Nanobody design against the molecular chaperone Tir

The target is the bacterial molecular chaperone Tir: MKTGQDIEGYLIKMGVSYDELGADTWMIRDYEEHVENLVVTLNDPVVLFSVKLADIPDGCDRLRLYEELLRLNAAEMVHGAYGLEGNSIVATDTLQAENLDFNEFQASVDALNLSITTHYRRLAPFLSRGPKAKA

The starting nanobody, numbered sequentially, is: QVQLQESGGGLVQPGGSLRLSCAASGDISRFQLLGWYRQSPGKQRELVATINRNDKTSHVYSVKGRFTISRENAKNAWYLQMNSLKPEDTGVYYCHAFSVALGDSWGQGTQVTVSS

Predicted starting complex, target first:
């Protein structure tokens, strides 16, 4: 059974700056450009990772955006997936806490970071206000 | 976006109890954390207690055993039960909510004064 001390030990071993937010929740700050607030939650039997990619602006072509997100999920995610939380695109990953080790923990953090930094520019055209109506 | 409003503060004698409530204008299940902070005169705002989506809680050492955070998703509200109050618990109490998607939301604060 993993405890908050185990998770905090992994964060220390990674050498990242983090804040403890309480209730077995930690925030990794300023990890990489565009990956500023990556949140880790120990919620036995799982460890959850989440980070916001972007807010969805009014007037963008949501159908094309969502289709691109689904294509990225299917073909270009090392770990985890993109999803929607309210009006935001978030990336999440979930690990079983049982027998979780440092390498698996680090891999999830690094994979989410890689996905955000790799896909941010690719998604930018879908997040701008699309040409209206004159299709 | 989500508006938060505290209630339940007031003047109480040492050893007394108060129950703070935070009412939200929207669905609180969207937040990863709900919490209470406090600010005493001349000090920085400090965390008091948090509760996550799965009702796991934490409390700062100085209030552990005396304060209990809880929530009711159906009412879009969460609470701080404050027992065995001490003069050092005096301050302005703020409810707080957080998620990566929504960022931080803060209430306006409610005064708690513990004085004989």
């Amino acid at each position: 059974m993993k405890t908050g001390q185990d998770i905090e030990g992994y964060l220390i071993k990674m050498g990242v700056s983090y804040d403890e937010l309480g209730a077995d929740t930690w925030m990794i700050r300023d990890y990489e450009e565009h990956v500023e607030n990556l949140v880790v939650t120990l919620n036995d039997p799982v460890v959850l990772f989440s980070v916001k990619l972007a807010d969805i602006p009014d007037g963008c072509d949501r159908l094309r955006l969502y289709e691109e997100l689904l294509r990225l999920n299917a073909a270009e995610m090392v770990h985890g997936a993109y999803g929607l939380e309210g009006n935001s695109i978030v990336a999440t990953d979930t690990l079983q806490a049982e027998n979780l080790d440092f390498n698996e923990f680090q891999a999830s953090v690094d994979a989410l970071n890689l996905s955000i930094t790799t896909h941010y520019r690719r998604l930018a055209p879908f997040l701008s206000r699309g040409p209206k109506a004159k299709a | 976006q989500v508006q938060l409003q505290e209630s339940g503060g007031g003047l109480v004698q040492p050893g007394g109890s108060l129950r703070l409530s935070c009412a939200a204008s929207g669905d609180i299940s969207r937040f990863q954390l709900l919490g209470w902070y406090r600010q005493s005169p001349g000090k920085q705002r400090e965390l008091v207690a948090t509760i996550n989506r799965n009702d796991k809680t934490s409390h700062v050492y100085s209030v552990k055993g005396r304060f209990t955070i809880s929530r009711e998703n159906a009412k879009n509200a969460w609470y701080l039960q404050m027992n065995s109050l001490k003069p050092e618990d005096t301050g302005v109490y703020y409810c707080h909510a957080f998620s990566v998607a929504l960022g931080d939301s803060w209430g306006q604060g409610t005064q708690v004064t513990v004085s004989s």

All structures and binding effects here are computed, not measured.

The first variant is R30→N + I51→T + N52→P. Binder R30 grazes Tir E85, G86 and N87, I51 has no lasting contact, and N52 hydrogen-bonds to the backbone of Tir A23. The variant is expected to be a much weaker binder. N30 rests against Tir E85, but P52 loses contact and neighboring CDR2 residues lose polar bonds. Proline cannot donate a hydrogen bond and may distort the loop.

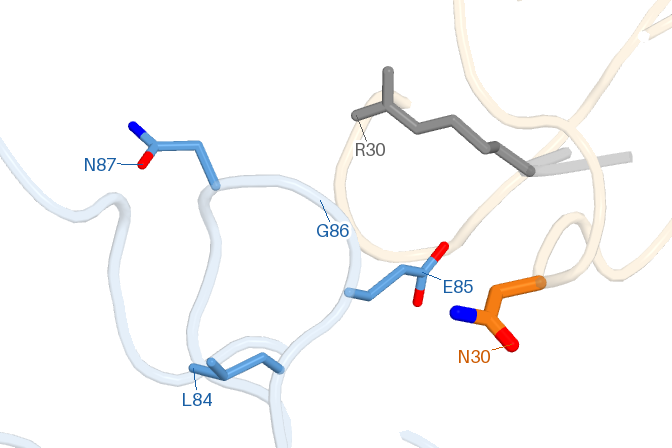
R30→N near Tir E85, G86 and N87, with the old side chain gray, the new one orange and target residues blue. In every panel, a dashed line is a polar contact in that particular model; the text counts only contacts that most of the models share.

Next comes R30→P + N54→D + T57→G. R30 lies near Tir E85, N54 hydrogen-bonds to Tir N43, and T57 makes no consistent contact. The calculation disfavors this set. D54 only brushes Tir N43, and binder Q32 loses its hydrogen bond to Tir S50; these losses may explain the decline.

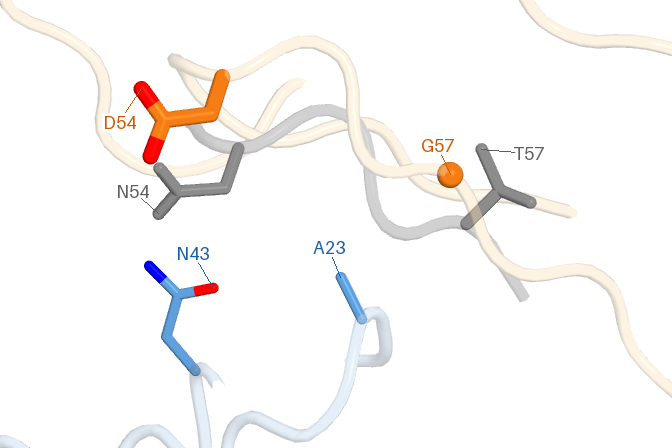
N54→D + T57→G near Tir A23 and N43.

In Q32→W + T50→F + K56→Y, the original residues bond to Tir S50, the A23 backbone and D24, respectively. The mutations are predicted to be severely damaging. No reliable binding arrangement emerges, perhaps because bulky rings fit poorly where polar bonds were.

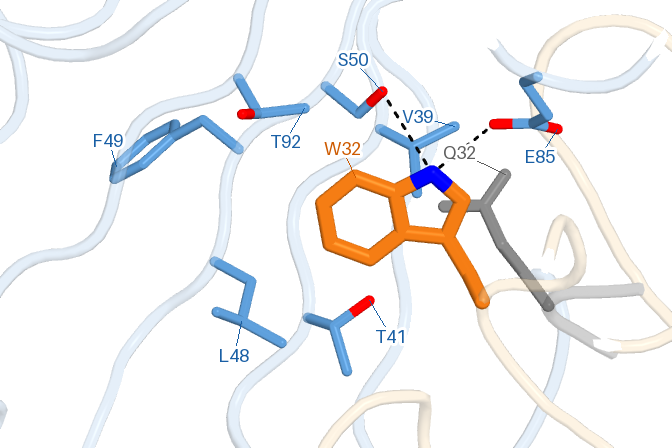
Q32→W among Tir V39, T41, L48 and S50.

Q32→H + N54→L + V100→L + A101→S spans all three loops. Q32 and N54 bond to Tir S50 and N43, V100 lies against Tir V39, S50 and V51, and the A101 backbone bonds to Tir K52 and S88. This variant is expected to be a stronger binder and becomes the parent sequence. L54 contacts Tir T41, L42, N43, V46 and L48, with a backbone bond to N43, while N52 gains a bond to the Tir L42 backbone. H32 meets Tir V39, and the L100 backbone bonds to Tir K52 as S101 loosens. Burying leucine against partly hydrophobic strands plausibly helps, though its effect is not isolated.

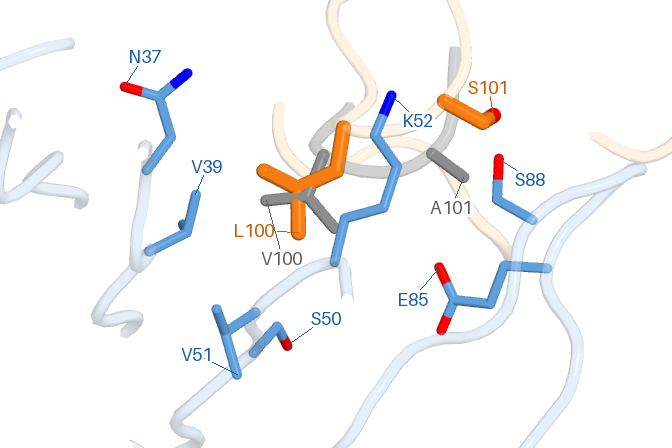
V100→L + A101→S near Tir V39, S50, V51, K52 and S88.

The next variant is N52→F + L54→H + D55→F. N52 holds the backbone of Tir A23 and L42, L54 covers the strand patch, and D55 skims Tir N43. It is strongly disfavored by the calculation. The complex cannot be modelled reliably; phenylalanine lacks asparagine's bonding groups, and histidine may be too polar for the leucine site.

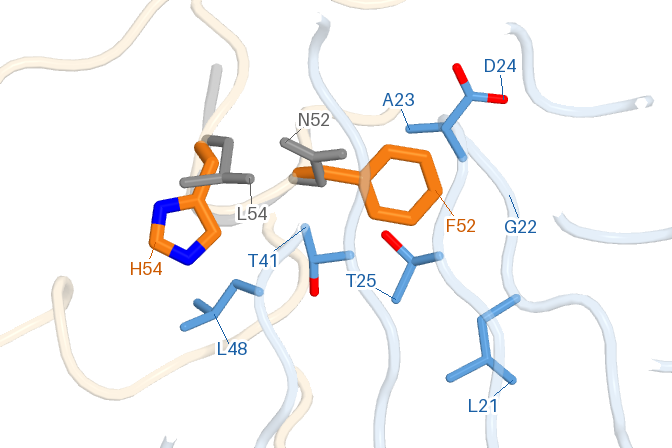
L54→H + N52→F overlaid on the parent pose near Tir A23, T41 and L48.

In L33→H + R53→Y + S58→I, L33 starts against Tir L21 and T25, R53 forms a salt bridge with Tir E85, and S58 touches Tir A23. A much weaker binder is expected. Its placement is uncertain, but a polar ring beside Tir L21 is one possible cause.

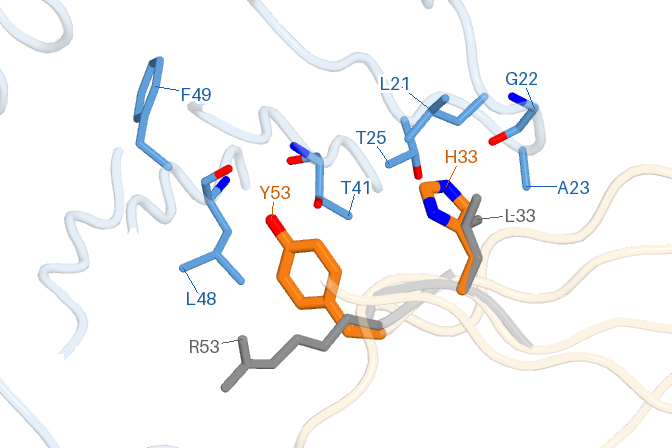
R53→Y + L33→H overlaid on the parent pose near Tir L21, T25 and L48.

N52→S + R53→K + T57→F alters the asparagine bonded to Tir's backbone, the arginine paired with Tir E85, and a threonine grazing Tir A23. It is predicted to be tolerated, with essentially no change, and the parent sequence stays. All three new residues touch only lightly. Binder T50 and K56 gain contact with Tir A23, which may compensate.

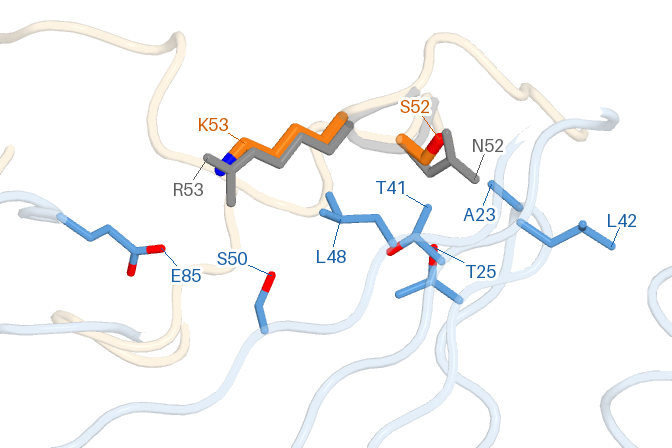
N52→S + R53→K near Tir A23, T41, L48 and E85.

For H32→F + T50→L + L54→Y + S101→Y, the parent has H32 on Tir V39, L54 on the strand patch, and T50 and S101 loosely near Tir G22 and E85, respectively. The set is predicted to be highly damaging. Each new side chain finds contacts, but Y54 misses Tir L42 and V46 and the backbone bond to N43, while N52 loses its bond to Tir L42. The added bulk probably unseats CDR2.

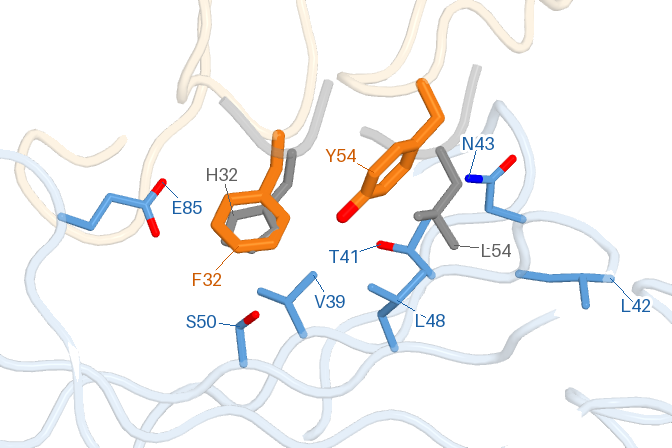
L54→Y + H32→F near Tir V39, T41, N43, L48 and S50.

L33→G + L54→I + K56→P replaces residues contacting Tir L21 and T25, the strand patch, and Tir D24 and N43, respectively. The calculation heavily disfavors it. No dependable structure results. Glycine removes a hydrophobic side chain and proline cannot form a salt bridge, so isoleucine need not be the cause.

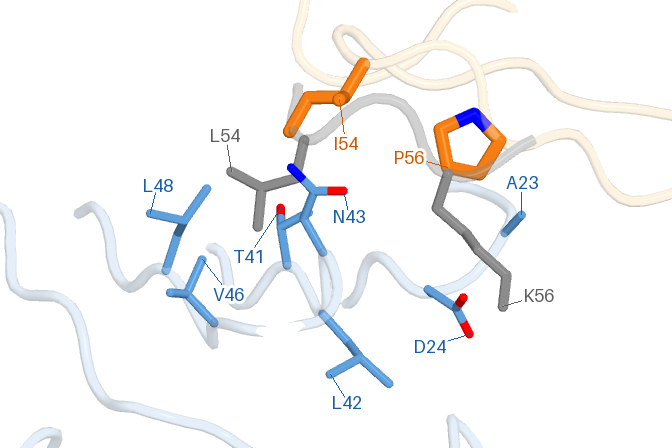
L54→I + K56→P near Tir D24, T41, N43, V46 and L48.

In R30→S + L33→I + D55→G, R30 leans on Tir E85, L33 on Tir L21 and T25, and D55 just reaches Tir N43. The mutations are predicted to be advantageous and are carried forward. S30 hydrogen-bonds to Tir E85, I33 adds Tir G22, and G55 remains peripheral. A short hydroxyl donor seems to suit the carboxylate, while isoleucine preserves the hydrophobic contact.

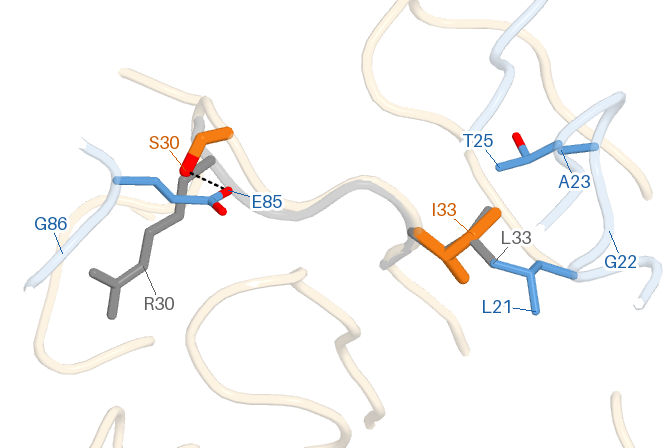
L33→I + R30→S near Tir L21, G22, T25 and E85.

R53→V + S58→D + F98→A follows. R53 now touches Tir L48, S58 touches Tir A23, and F98 covers Tir L21 and M27. The variant is favored by the calculation and becomes the parent sequence. V53 meets Tir T41, D58 stays on Tir A23, and A98 leaves the interface. Binder F31 gains contact with Tir E85, S101 hydrogen-bonds to it, and L100 trades Tir V39 for V90. Smaller side chains at 53 and 98 may let the loops settle differently.

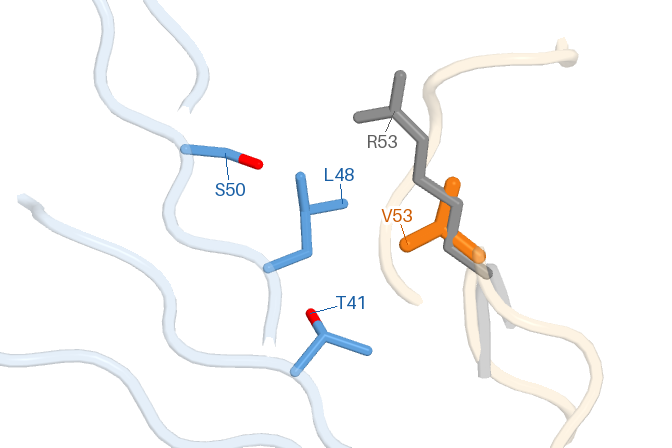
R53→V near Tir T41, L48 and S50.

In H32→N + V53→R + L54→G + D58→E, H32 starts on Tir T25 and V39, V53 on Tir T41, L54 on the strand patch, and D58 on Tir A23. This is expected to be a far weaker binder. R53 restores the salt bridge to Tir E85 and E58 bonds to the Tir A23 backbone, but G54 loses the patch and S30 its hydrogen bond. The polar gains apparently cannot offset those losses.

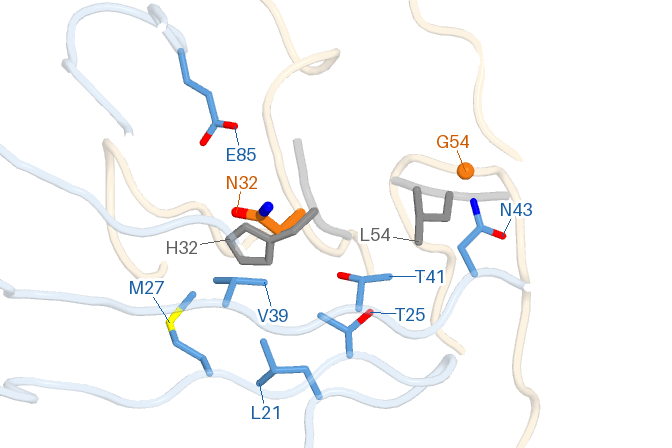
L54→G + H32→N near Tir T25, V39, T41 and N43.

I33→V + K56→S + L100→V shortens three side chains. I33 contacts Tir L21 and T25, K56 pairs with Tir D24, and L100 lies on Tir S50, V51 and V90. The change is predicted to be very damaging. V33 keeps only Tir L21, S56 loses the salt bridge, and S30 and N52 lose bonds to Tir E85 and L42. V100 remains well engaged, so the other two mutations look the likelier causes.

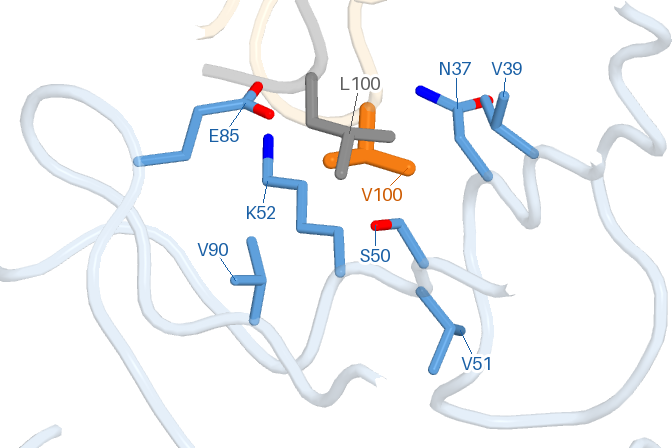
L100→V near Tir N37, V39, S50, V51 and V90.

With S30→R + K56→Y + S101→Y, both original serines hydrogen-bond to Tir E85, and K56 pairs with Tir D24. The calculation strongly disfavors the variant. It finds no convincing placement, possibly because bonds to both acidic sites are disturbed together.

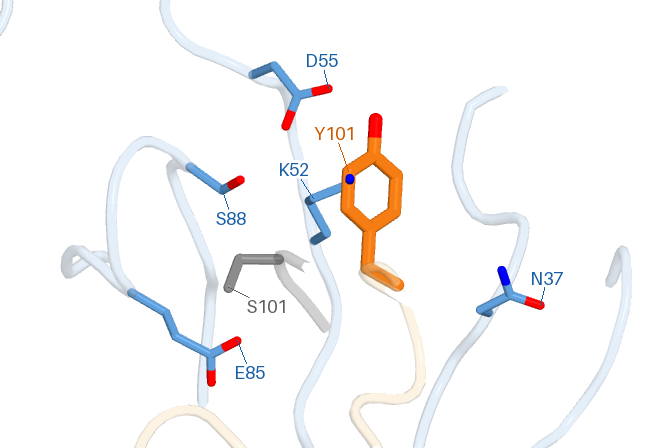
S101→Y overlaid on the parent pose near Tir K52, E85 and S88.

H32→M + I33→H + N52→Y + S101→Y changes the CDR1 pair on Tir L21, T25 and V39, the asparagine bonded to Tir's backbone, and a serine bonded to Tir E85. Much weaker binding is expected. The new contacts cannot be assigned, though rings at 33, 52 and 101 could crowd the interface.

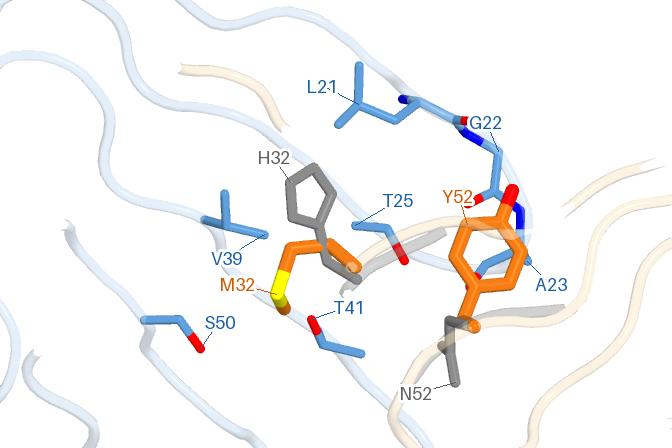
N52→Y + H32→M overlaid on the parent pose near Tir A23, T25, V39 and T41.

In I33→S + N52→R + K56→R, I33 begins on Tir L21 and T25, N52 bridges Tir A23 and L42, and K56 pairs with Tir D24. The mutations are predicted to be severely damaging. The binding mode is unresolved. Arginine keeps the charge at 56, so lost hydrophobic contact at 33 and excess length at 52 seem more plausible explanations.

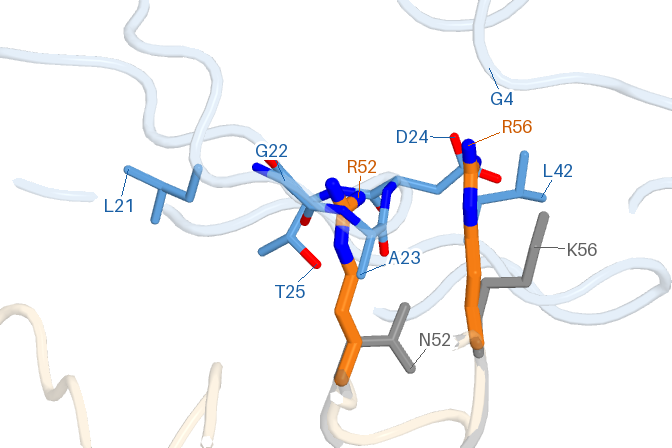
N52→R + K56→R overlaid on the parent pose near Tir A23, D24 and L42.

The best design carries R30→S + Q32→H + L33→I + R53→V + N54→L + D55→G + S58→D + F98→A + V100→L + A101→S. Its interface is confidently modelled, and it is expected to be a much stronger binder than the starting nanobody: QVQLQESGGGLVQPGGSLRLSCAASGDISSFHILGWYRQSPGKQRELVATINVLGKTDHVYSVKGRFTISRENAKNAWYLQMNSLKPEDTGVYYCHAASLSLGDSWGQGTQVTVSS

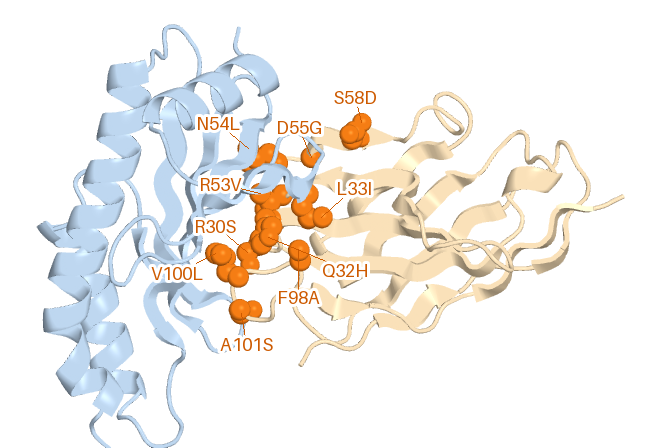
The final complex, with Tir pale blue, the nanobody pale orange and mutated side chains as orange spheres.

The predictions favor aliphatic side chains on Tir's strands: leucine at binder position 54 on Tir T41, V46 and L48, isoleucine or leucine at 33 on Tir L21 and T25, and leucine at 100 on Tir S50, V51 and V90, supported by binder H32 and V53. Around these, they favor serines at 30 and 101 bonding to Tir E85, lysine at 56 pairing with Tir D24, and a small polar residue at 52, where asparagine reaches the backbone of Tir A23 and L42. Binder F98 and the R53 salt bridge appear dispensable.

The predictions disfavor sets that put rings at 52, 54, 56 or 101, proline in CDR2, arginine at 52, glycine at 54, or small or polar residues at 33. Because every variant combines mutations, these preferences for individual positions remain inferences.